Scientist: The target is a Bacillus protein annotated as containing a PH domain like that of the sublancin immunity protein SunI. Its sequence, possibly just one domain, is: MKIKFTNNEIILSHLFLRIALKKDDIIDVSIPEDYAPSNALLIGSYLKGKDTVMLHTKTQNYYFYIDGDARMFVKKVEDFLQGNL

The starting nanobody is: QVQLVESGGGSVQAGGSLRLSCAASGNLSSMGTLGWFRQAPGKEREGVAALFTVFGPTYYADSVKGRFTVSLDNAKNTVYLQMNSLKPEDTALYYCAASFTILGSPLRDPEDYDYWGQGTQVTVSA

The two are predicted to dock like this:
């Protein structure tokens, strides 16, 4: 899974799959306690011993495993939504 | 490169139904998002319905929810728009569109789509 931040979007890439999420459509970001959140699409593969991150959007919810510190990733998304590149 | 060709448009009385088809020259299942847009005279092109090819979710403009259904037939490489309970305000030129990307806001910006058909006219009389 590759995750890219542009001025206006978060781009999720896994294999040939590319997902573009507009900044103003993202409601919030969290680390879910439930490994199979309802109404969310899993992007990418399971990662042993890693947390998931949930992106709540106006249209569709997404979740994925993070190869890194999930709390650091959540902070990065929160800064992005607040305009703090 | 993908070519998209719409068909199935025509004239119908209010309350009627039409099914639009969009045939493709390239493999639609390799796209991220397939969408239907429409444009009435003097208005901007607006999103009507869309689907994600990999996951299957569908999305609809509020004005058509419960009346329109978008679907993909992979074997025929064709996307459909079933339009029921048609109203005069549904009168427009209808376009099929495709994007390489799964668009998080698939009905919002026509400019996010990579390929477009020429359109098929739907006219709904009172």
């Amino acid at each position: 899974m590759k995750i890219k931040f542009t001025n206006n979007e978060i781009i999720l890439s896994h294999l040939f799959l590319r997902i573009a999420l507009k900044k103003d459509d993202i409601i919030d970001v969290s680390i879910p306690e439930d490994y199979a959140p309802s109404n969310a699409l899993l992007i990418g593969s399971y990662l042993k011993g890693k947390d998931t991150v949930m992106l709540h959007t106006k249209t569709q919810n997404y979740y994925f495993y993070i190869d890194g510190d999930a709390r650091m990733f959540v902070k990065k998304v929160e800064d992005f939504l607040q305009g703090n590149l | 490169q993908v070519q998209l060709v719409e068909s199935g448009g025509g004239s119908v009385q209010a309350g009627g139904s039409l099914r639009l088809s969009c045939a493709a020259s390239g493999n639609l299942s390799s796209m991220g998002t397939l969408g239907w847009f429409r444009q009435a005279p003097g208005k901007e092109r607006e999103g009507v319905a869309a689907l994600f090819t990999v996951f299957g979710p569908t999305y609809y403009a509020d004005s058509v929810k419960g009346r329109f259904t978008v679907s993909l037939d992979n074997a025929k490489n064709t996307v459909y728009l079933q339009m029921n309970s048609l109203k005069p305000e549904d009168t427009a030129l209808y376009y099929c569109a495709a994007s390489f990307t799964i668009l998080g806001s698939p009905l919002r910006d026509p400019e996010d789509y990579d390929y477009w058909g020429q359109g098929t006219q739907v006219t709904v009389s009172a």

Where is the site?

Colleague: It covers the target's strand from Leu17 to Lys22, strand residue Tyr62, helical Asp24 and Asp25, and loops carrying Leu41 to Ile43, Thr59 and Gln60. Numbering is sequential along each chain, not by an antibody scheme. All structures and binding effects here are computed rather than measured.

Scientist: Each variant is compared with the reference, the best design so far. What does V54T+T101I do? In the binder, CDR2's Val54 rests against target Leu17, while CDR3's Thr101 hydrogen-bonds to target Arg18 and touches Arg18, Ile19 and Ala20.

Colleague: It underperforms badly in silico, with no reliable pose. Threonine adds polarity beside a leucine, and isoleucine removes a hydrogen-bonding hydroxyl. Either could be responsible.

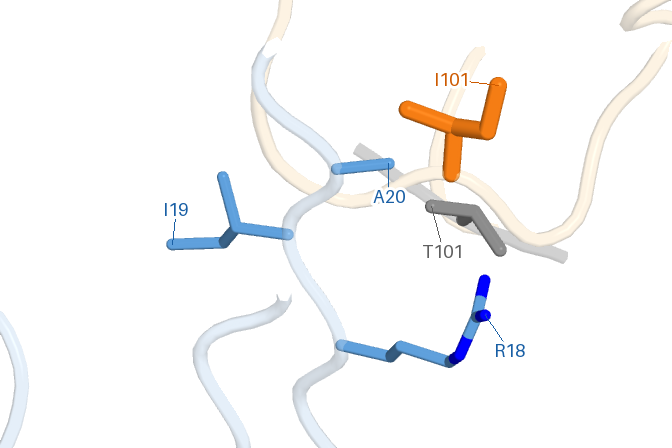
T101I overlaid on the earlier pose by target Arg18, Ile19 and Ala20, with the old side chain gray, the new orange and target residues blue. The close-ups each come from a single predicted structure, whose polar contacts are dashed; only those that persist from model to model count as bonds in the text.

Scientist: And F52L+Y59R, both in CDR2? Binder Phe52 contacts target Leu41, and binder Tyr59 lies against target Thr59 and hydrogen-bonds to Gln60.

Colleague: This pair also underperforms heavily in silico, and no convincing complex emerges. Two aromatic rings disappear together, so their effects can't be separated here.

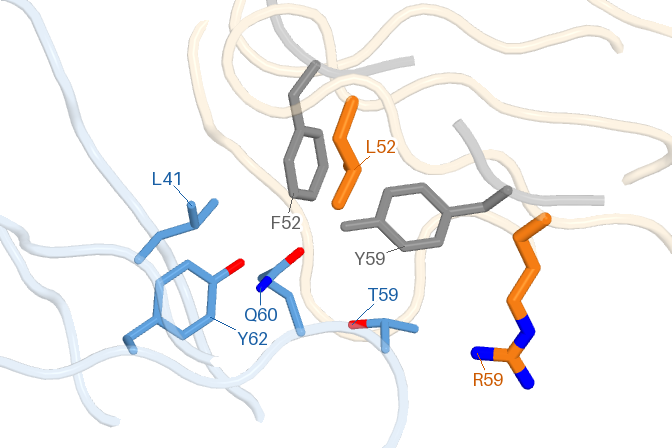
F52L+Y59R with target Leu41, Thr59, Gln60 and Tyr62.

Scientist: What about F52L alone, changing just the ring against target Leu41?

Colleague: That is enough to underperform sharply in silico, again without a dependable pose. Leucine is still hydrophobic, so the ring's size or flat shape probably matters.

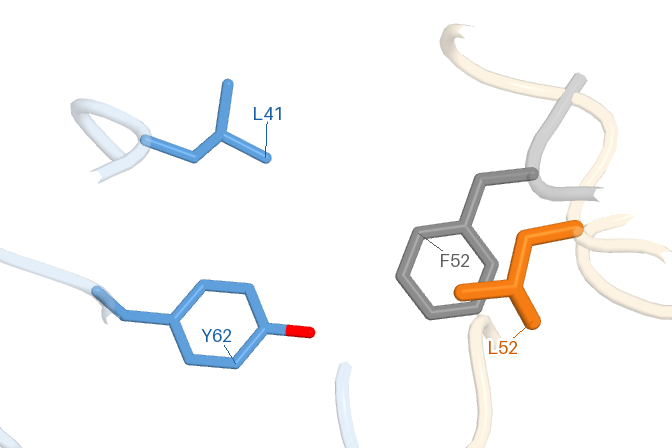
F52L with target Leu41 and Tyr62.

Scientist: How does T33V fare? Binder Thr33, in CDR1, has no persistent contact with the target.

Colleague: In silico it underperforms by a wide margin, and its placement becomes uncertain. Valine replaces a hydroxyl with a methyl, but the contacts don't explain the result.

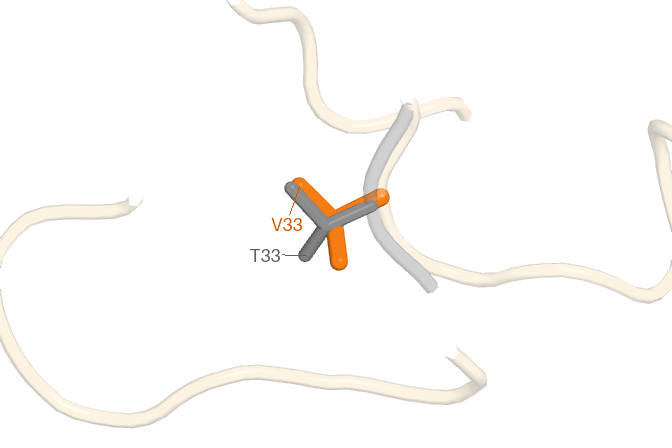
T33V overlaid on the earlier pose, with no target residue close enough to show.

Scientist: Take G104M in CDR3. The backbone of binder Gly104 hydrogen-bonds to the backbone of target Ala20, and also to target Thr59.

Colleague: It severely underperforms in silico and yields no trustworthy pose. With the main chain so close to the target, there is probably little room for methionine.

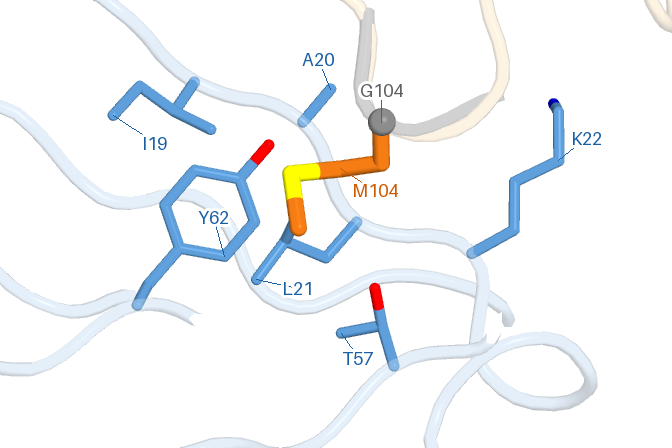
G104M overlaid on the earlier pose near target Ala20, Leu21 and Tyr62.

Scientist: Next door, binder Leu103 only grazes target Ala20. What happens with L103G?

Colleague: The variant underperforms in silico and adopts a different pose, with Gly103 brushing target Met1 and Lys2. Glycine's flexibility may loosen the loop that aligns with the target strand.

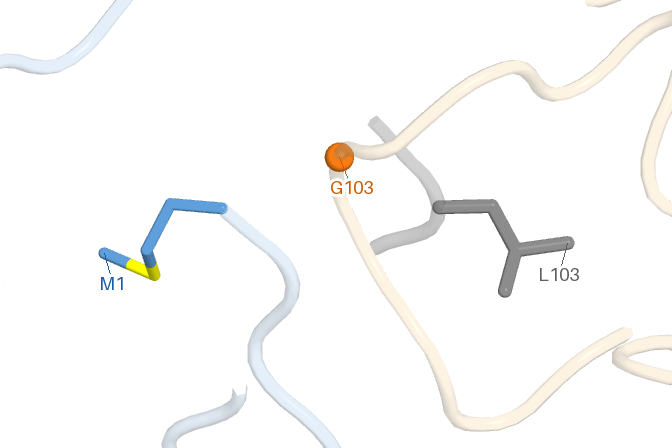
L103G near target Met1, with the old binder overlaid on the new pose.

Scientist: Consider F55L+G104H. CDR2's Phe55 nestles against target Leu17, Leu41 and Ile43, and binder Gly104 makes those backbone bonds.

Colleague: Together they underperform drastically in silico, leaving no credible pose. Histidine could crowd the target strand, and leucine may cover the hydrophobic patch less fully, but neither effect is isolated.

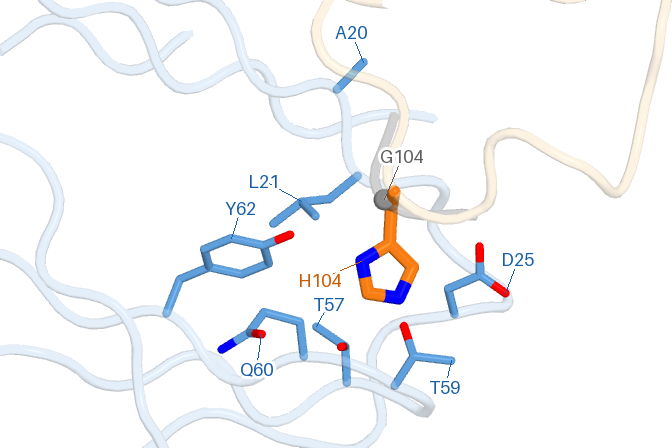
G104H with target Ala20, Leu21, Asp25 and Tyr62.

Scientist: And F55Y, on the same patch of target Leu17, Leu41 and Ile43?

Colleague: It roughly matches the reference in silico and isn't carried forward. Tyrosine touches the same residues, suggesting that the ring does the work and the hydroxyl adds little.

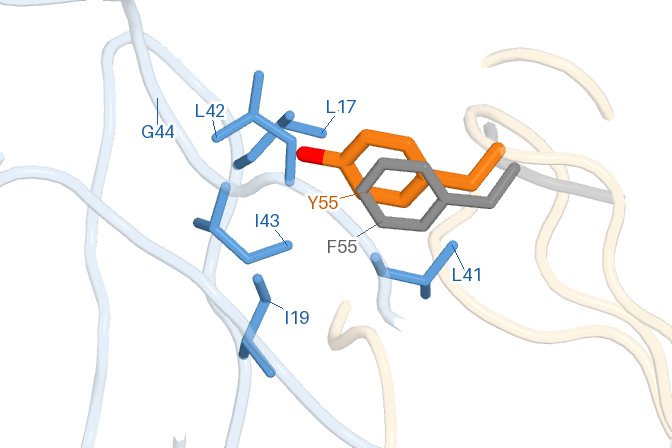
F55Y with target Leu17, Leu41 and Ile43.

Scientist: What of P57D+S105N? CDR2's Pro57 leans on target Leu41, and CDR3's Ser105 hydrogen-bonds to target Asp25.

Colleague: The combination greatly underperforms in silico, with no settled pose. A carboxylate beside leucine is a plausible cost, though this variant can't separate it from the asparagine.

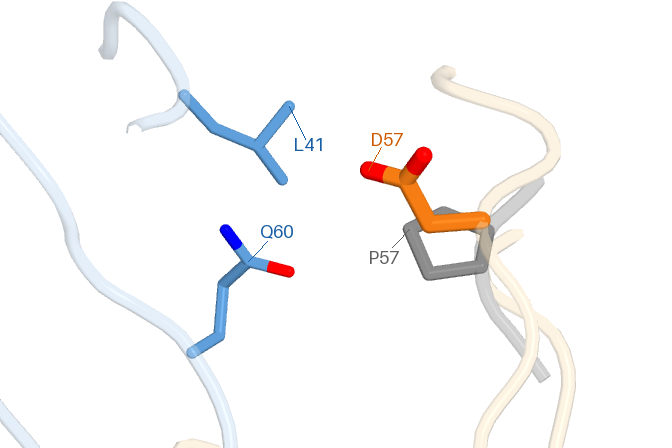
P57D with target Leu41 and Gln60.

Scientist: How about Y59W+G104P? Binder Tyr59 meets target Thr59 and Gln60, while binder Gly104 bonds to target Ala20 and Thr59.

Colleague: In silico this falls far short, underperforming without a reliable pose. Proline has no backbone NH to donate, and tryptophan lacks tyrosine's hydroxyl, so either might break a hydrogen bond.

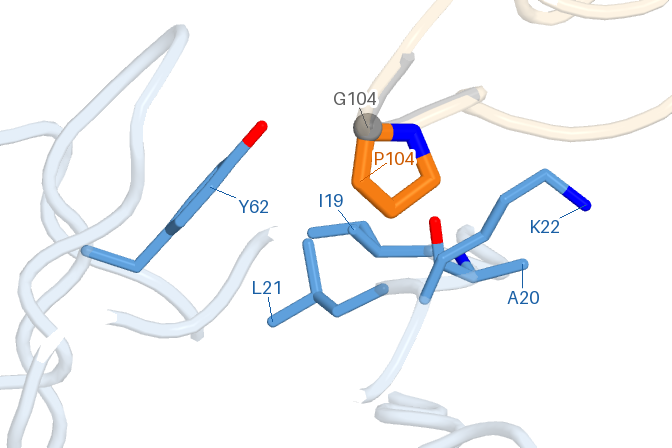
G104P overlaid on the earlier pose near target Ala20, Leu21 and Tyr62.

Scientist: Now V54Y+L103P. Binder Val54 touches target Leu17, and binder Leu103 skims target Ala20.

Colleague: This variant outperforms in silico and becomes the reference. Tyr54 reaches target Phe16 as well as Leu17, while Pro103 still only skims Ala20. Broader packing or a stiffer CDR3 could explain the gain.

Elsewhere, binder Phe52 gains target Gln60, binder Phe55 loses Ile43, and binder Thr101 loses Ile19 and Ala20. Binder Arg108 now sits near the like-charged target Lys22.

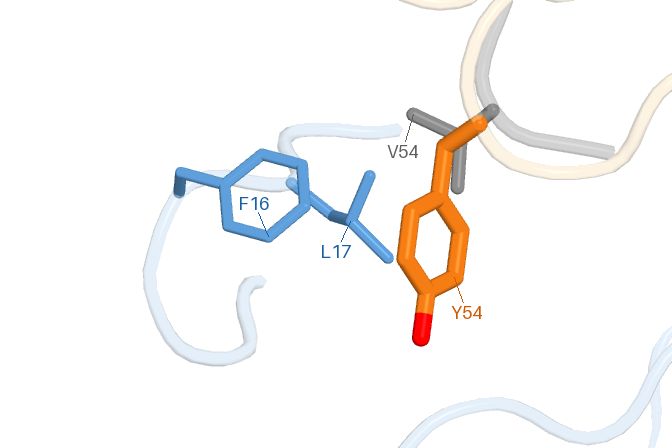
V54Y with target Phe16 and Leu17.

Scientist: What does Y54W do to that contact with target Phe16 and Leu17?

Colleague: Tryptophan underperforms tyrosine in silico. It touches the same pair, and binder Phe55 even regains target Ile43, so the contacts offer no clear explanation. The larger ring may simply fit less well.

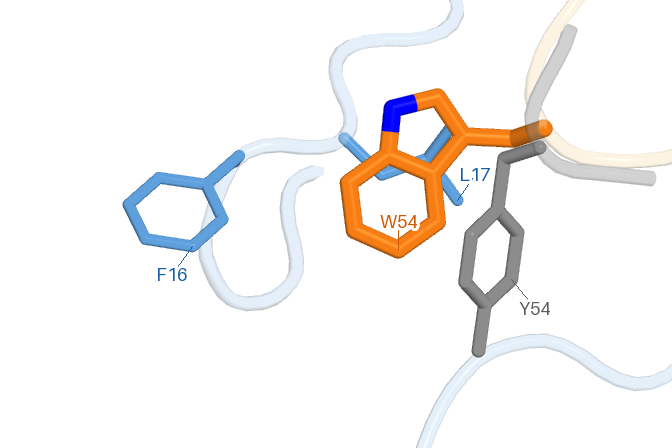
Y54W with target Phe16 and Leu17.

Scientist: And S105G, where the binder's serine hydrogen-bonds to target Asp25?

Colleague: It underperforms steeply in silico, and the pose becomes unreliable. Glycine removes the polar side chain and puts a second flexible residue beside binder Gly104, which may unsettle the loop.

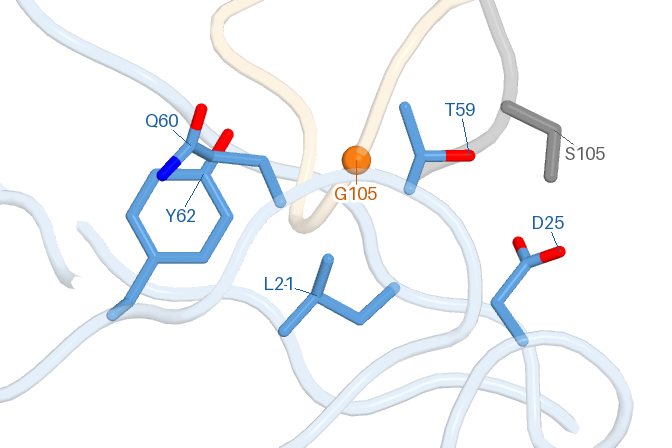
S105G overlaid on the earlier pose near target Asp25, Thr59 and Gln60.

Scientist: Binder Pro57 rests on target Leu41. How does P57V compare?

Colleague: Valine outperforms proline in silico, giving a new reference. It keeps the Leu41 contact. Binder Phe55 picks up target Tyr62 and binder Ile102 contacts Leu17, while binder Phe52 loses Gln60. Valine may preserve hydrophobic packing while letting CDR2 settle differently.

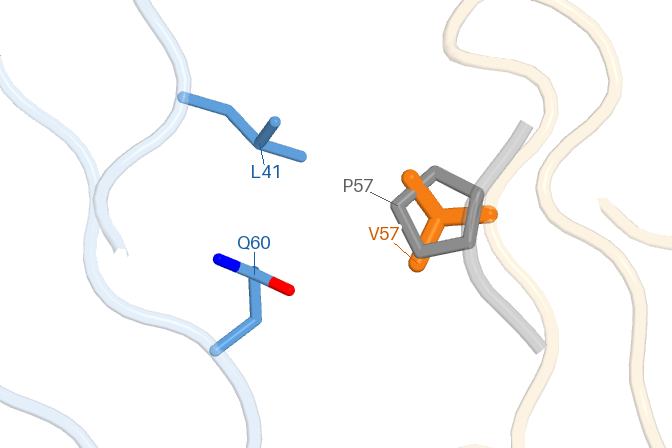
P57V with target Leu41 and Gln60.

Scientist: What about G104A+R108H? Binder Gly104 bonds to target Ala20 and Thr59. CDR3's Arg108 forms a salt bridge with target Asp25 and lies near Lys22.

Colleague: The pair underperforms badly in silico, with no clear pose. Mostly neutral histidine could ease repulsion from Lys22 but would probably sacrifice the salt bridge, and alanine may crowd the interface.

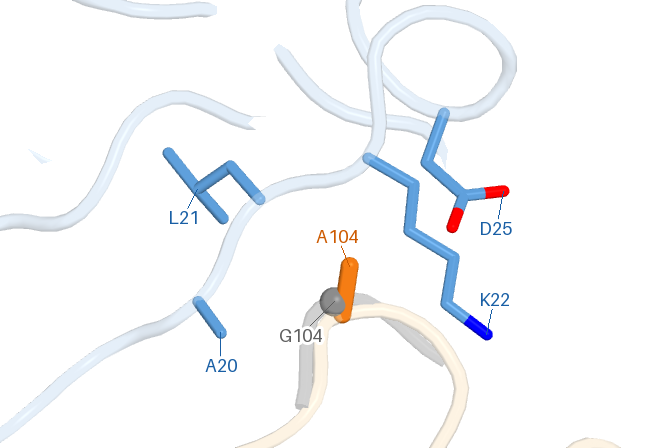
G104A from the paired variant, with target Ala20, Leu21, Lys22 and Asp25.

Scientist: And G104A alone, at that same backbone contact with target Ala20 and Thr59?

Colleague: Even this underperforms heavily in silico. Ala104 keeps the backbone bonds and adds contacts with target Leu21 and Asp25, so extra contacts need not help. The methyl may crowd those residues or disfavor a backbone shape that glycine adopts easily.

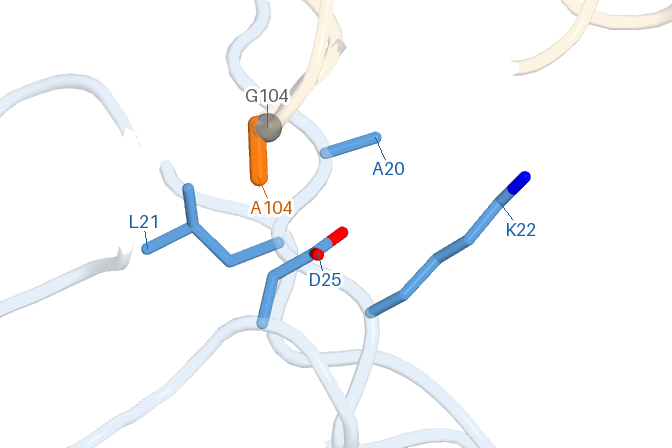
G104A alone, with target Ala20, Leu21, Lys22 and Asp25.

Scientist: What does S105N do by itself, replacing the serine bonded to target Asp25?

Colleague: It comes out about level in silico, so the reference stands. Asn105 only lightly touches target Asp25 and Thr59, suggesting that the hydrogen bond is dispensable if a side chain remains. That also casts suspicion on aspartate in P57D+S105N, although the background differs.

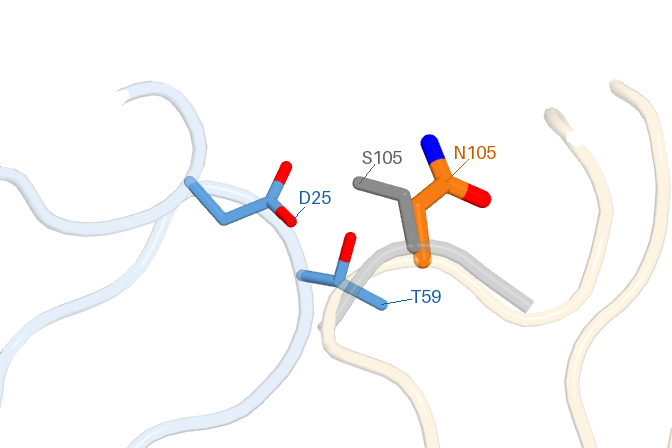
S105N with target Asp25 and Thr59.

Scientist: How about F100R? Binder Phe100, in CDR3, makes no lasting target contact.

Colleague: It neither outperforms nor underperforms appreciably in silico, and isn't kept. Arginine finds no steady partner either, which probably explains the tolerance.

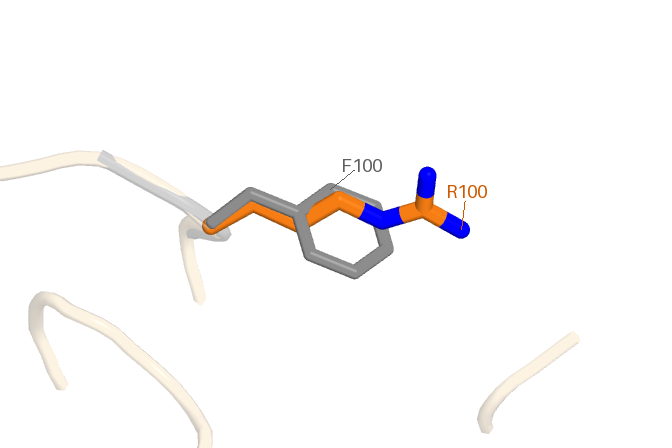
F100R, with no target residue close enough to show.

Scientist: And T33V on the current reference? Binder Thr33 still has no steady target contact.

Colleague: Here it outperforms in silico and becomes the reference. Val33 makes no steady contact itself, but binder Thr101 regains its hydrogen bond to target Arg18 and its contact with Ala20, while binder Ile102 loses Leu17. Since the same change is so costly in the starting design, its effect is probably indirect and depends on the surrounding loops.

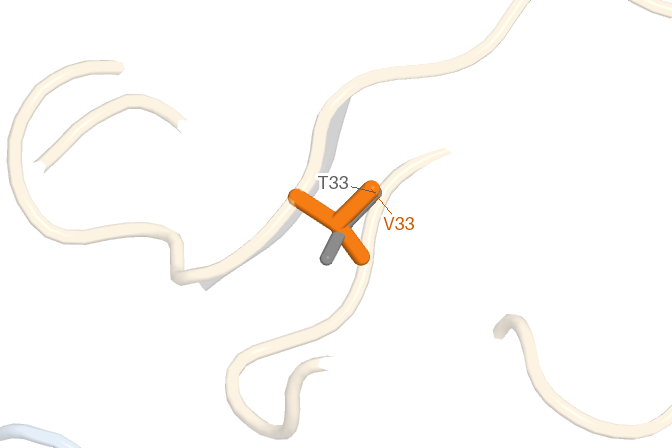
T33V in the later background, with no target residue close enough to show.

Scientist: Which design is best overall?

Colleague: The one carrying T33V+V54Y+P57V+L103P. It far outperforms the start in silico, with a confidently predicted interface. Its sequence is: QVQLVESGGGSVQAGGSLRLSCAASGNLSSMGVLGWFRQAPGKEREGVAALFTYFGVTYYADSVKGRFTVSLDNAKNTVYLQMNSLKPEDTALYYCAASFTIPGSPLRDPEDYDYWGQGTQVTVSA

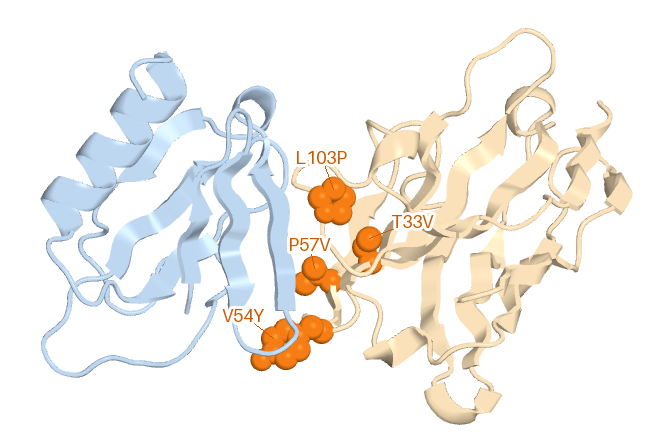
The final complex, with the target pale blue, the binder pale orange and side chains that differ from the start as orange spheres.

Scientist: So what does this target want from a binder?

Colleague: The predictions favor a CDR3 that pairs backbone to backbone with the target strand, binder Ile102 bonding to Arg18 and Ala20, and Gly104 to Ala20. Binder Thr101 adds a hydrogen bond to Arg18. Position 104 favors glycine, 105 accepts serine or asparagine, and 103 accepts leucine or proline.

They also favor a hydrophobic CDR2 over target Leu17, Ile19, Leu41 and Tyr62, with phenylalanine at binder position 52, tyrosine at 54, phenylalanine or tyrosine at 55, and valine at 57. Binder Tyr59 holds target Thr59 and Gln60. Binder Asp109 and Asp112 pair with target Lys22, and binder Arg108 with Asp25, though none of these four is changed alone.

The predictions argue against any side chain at binder position 104, glycine at 103 or 105, leucine at 52, tryptophan at 54 and, less certainly, aspartate at 57. Valine at 33 is favored only alongside the other retained changes.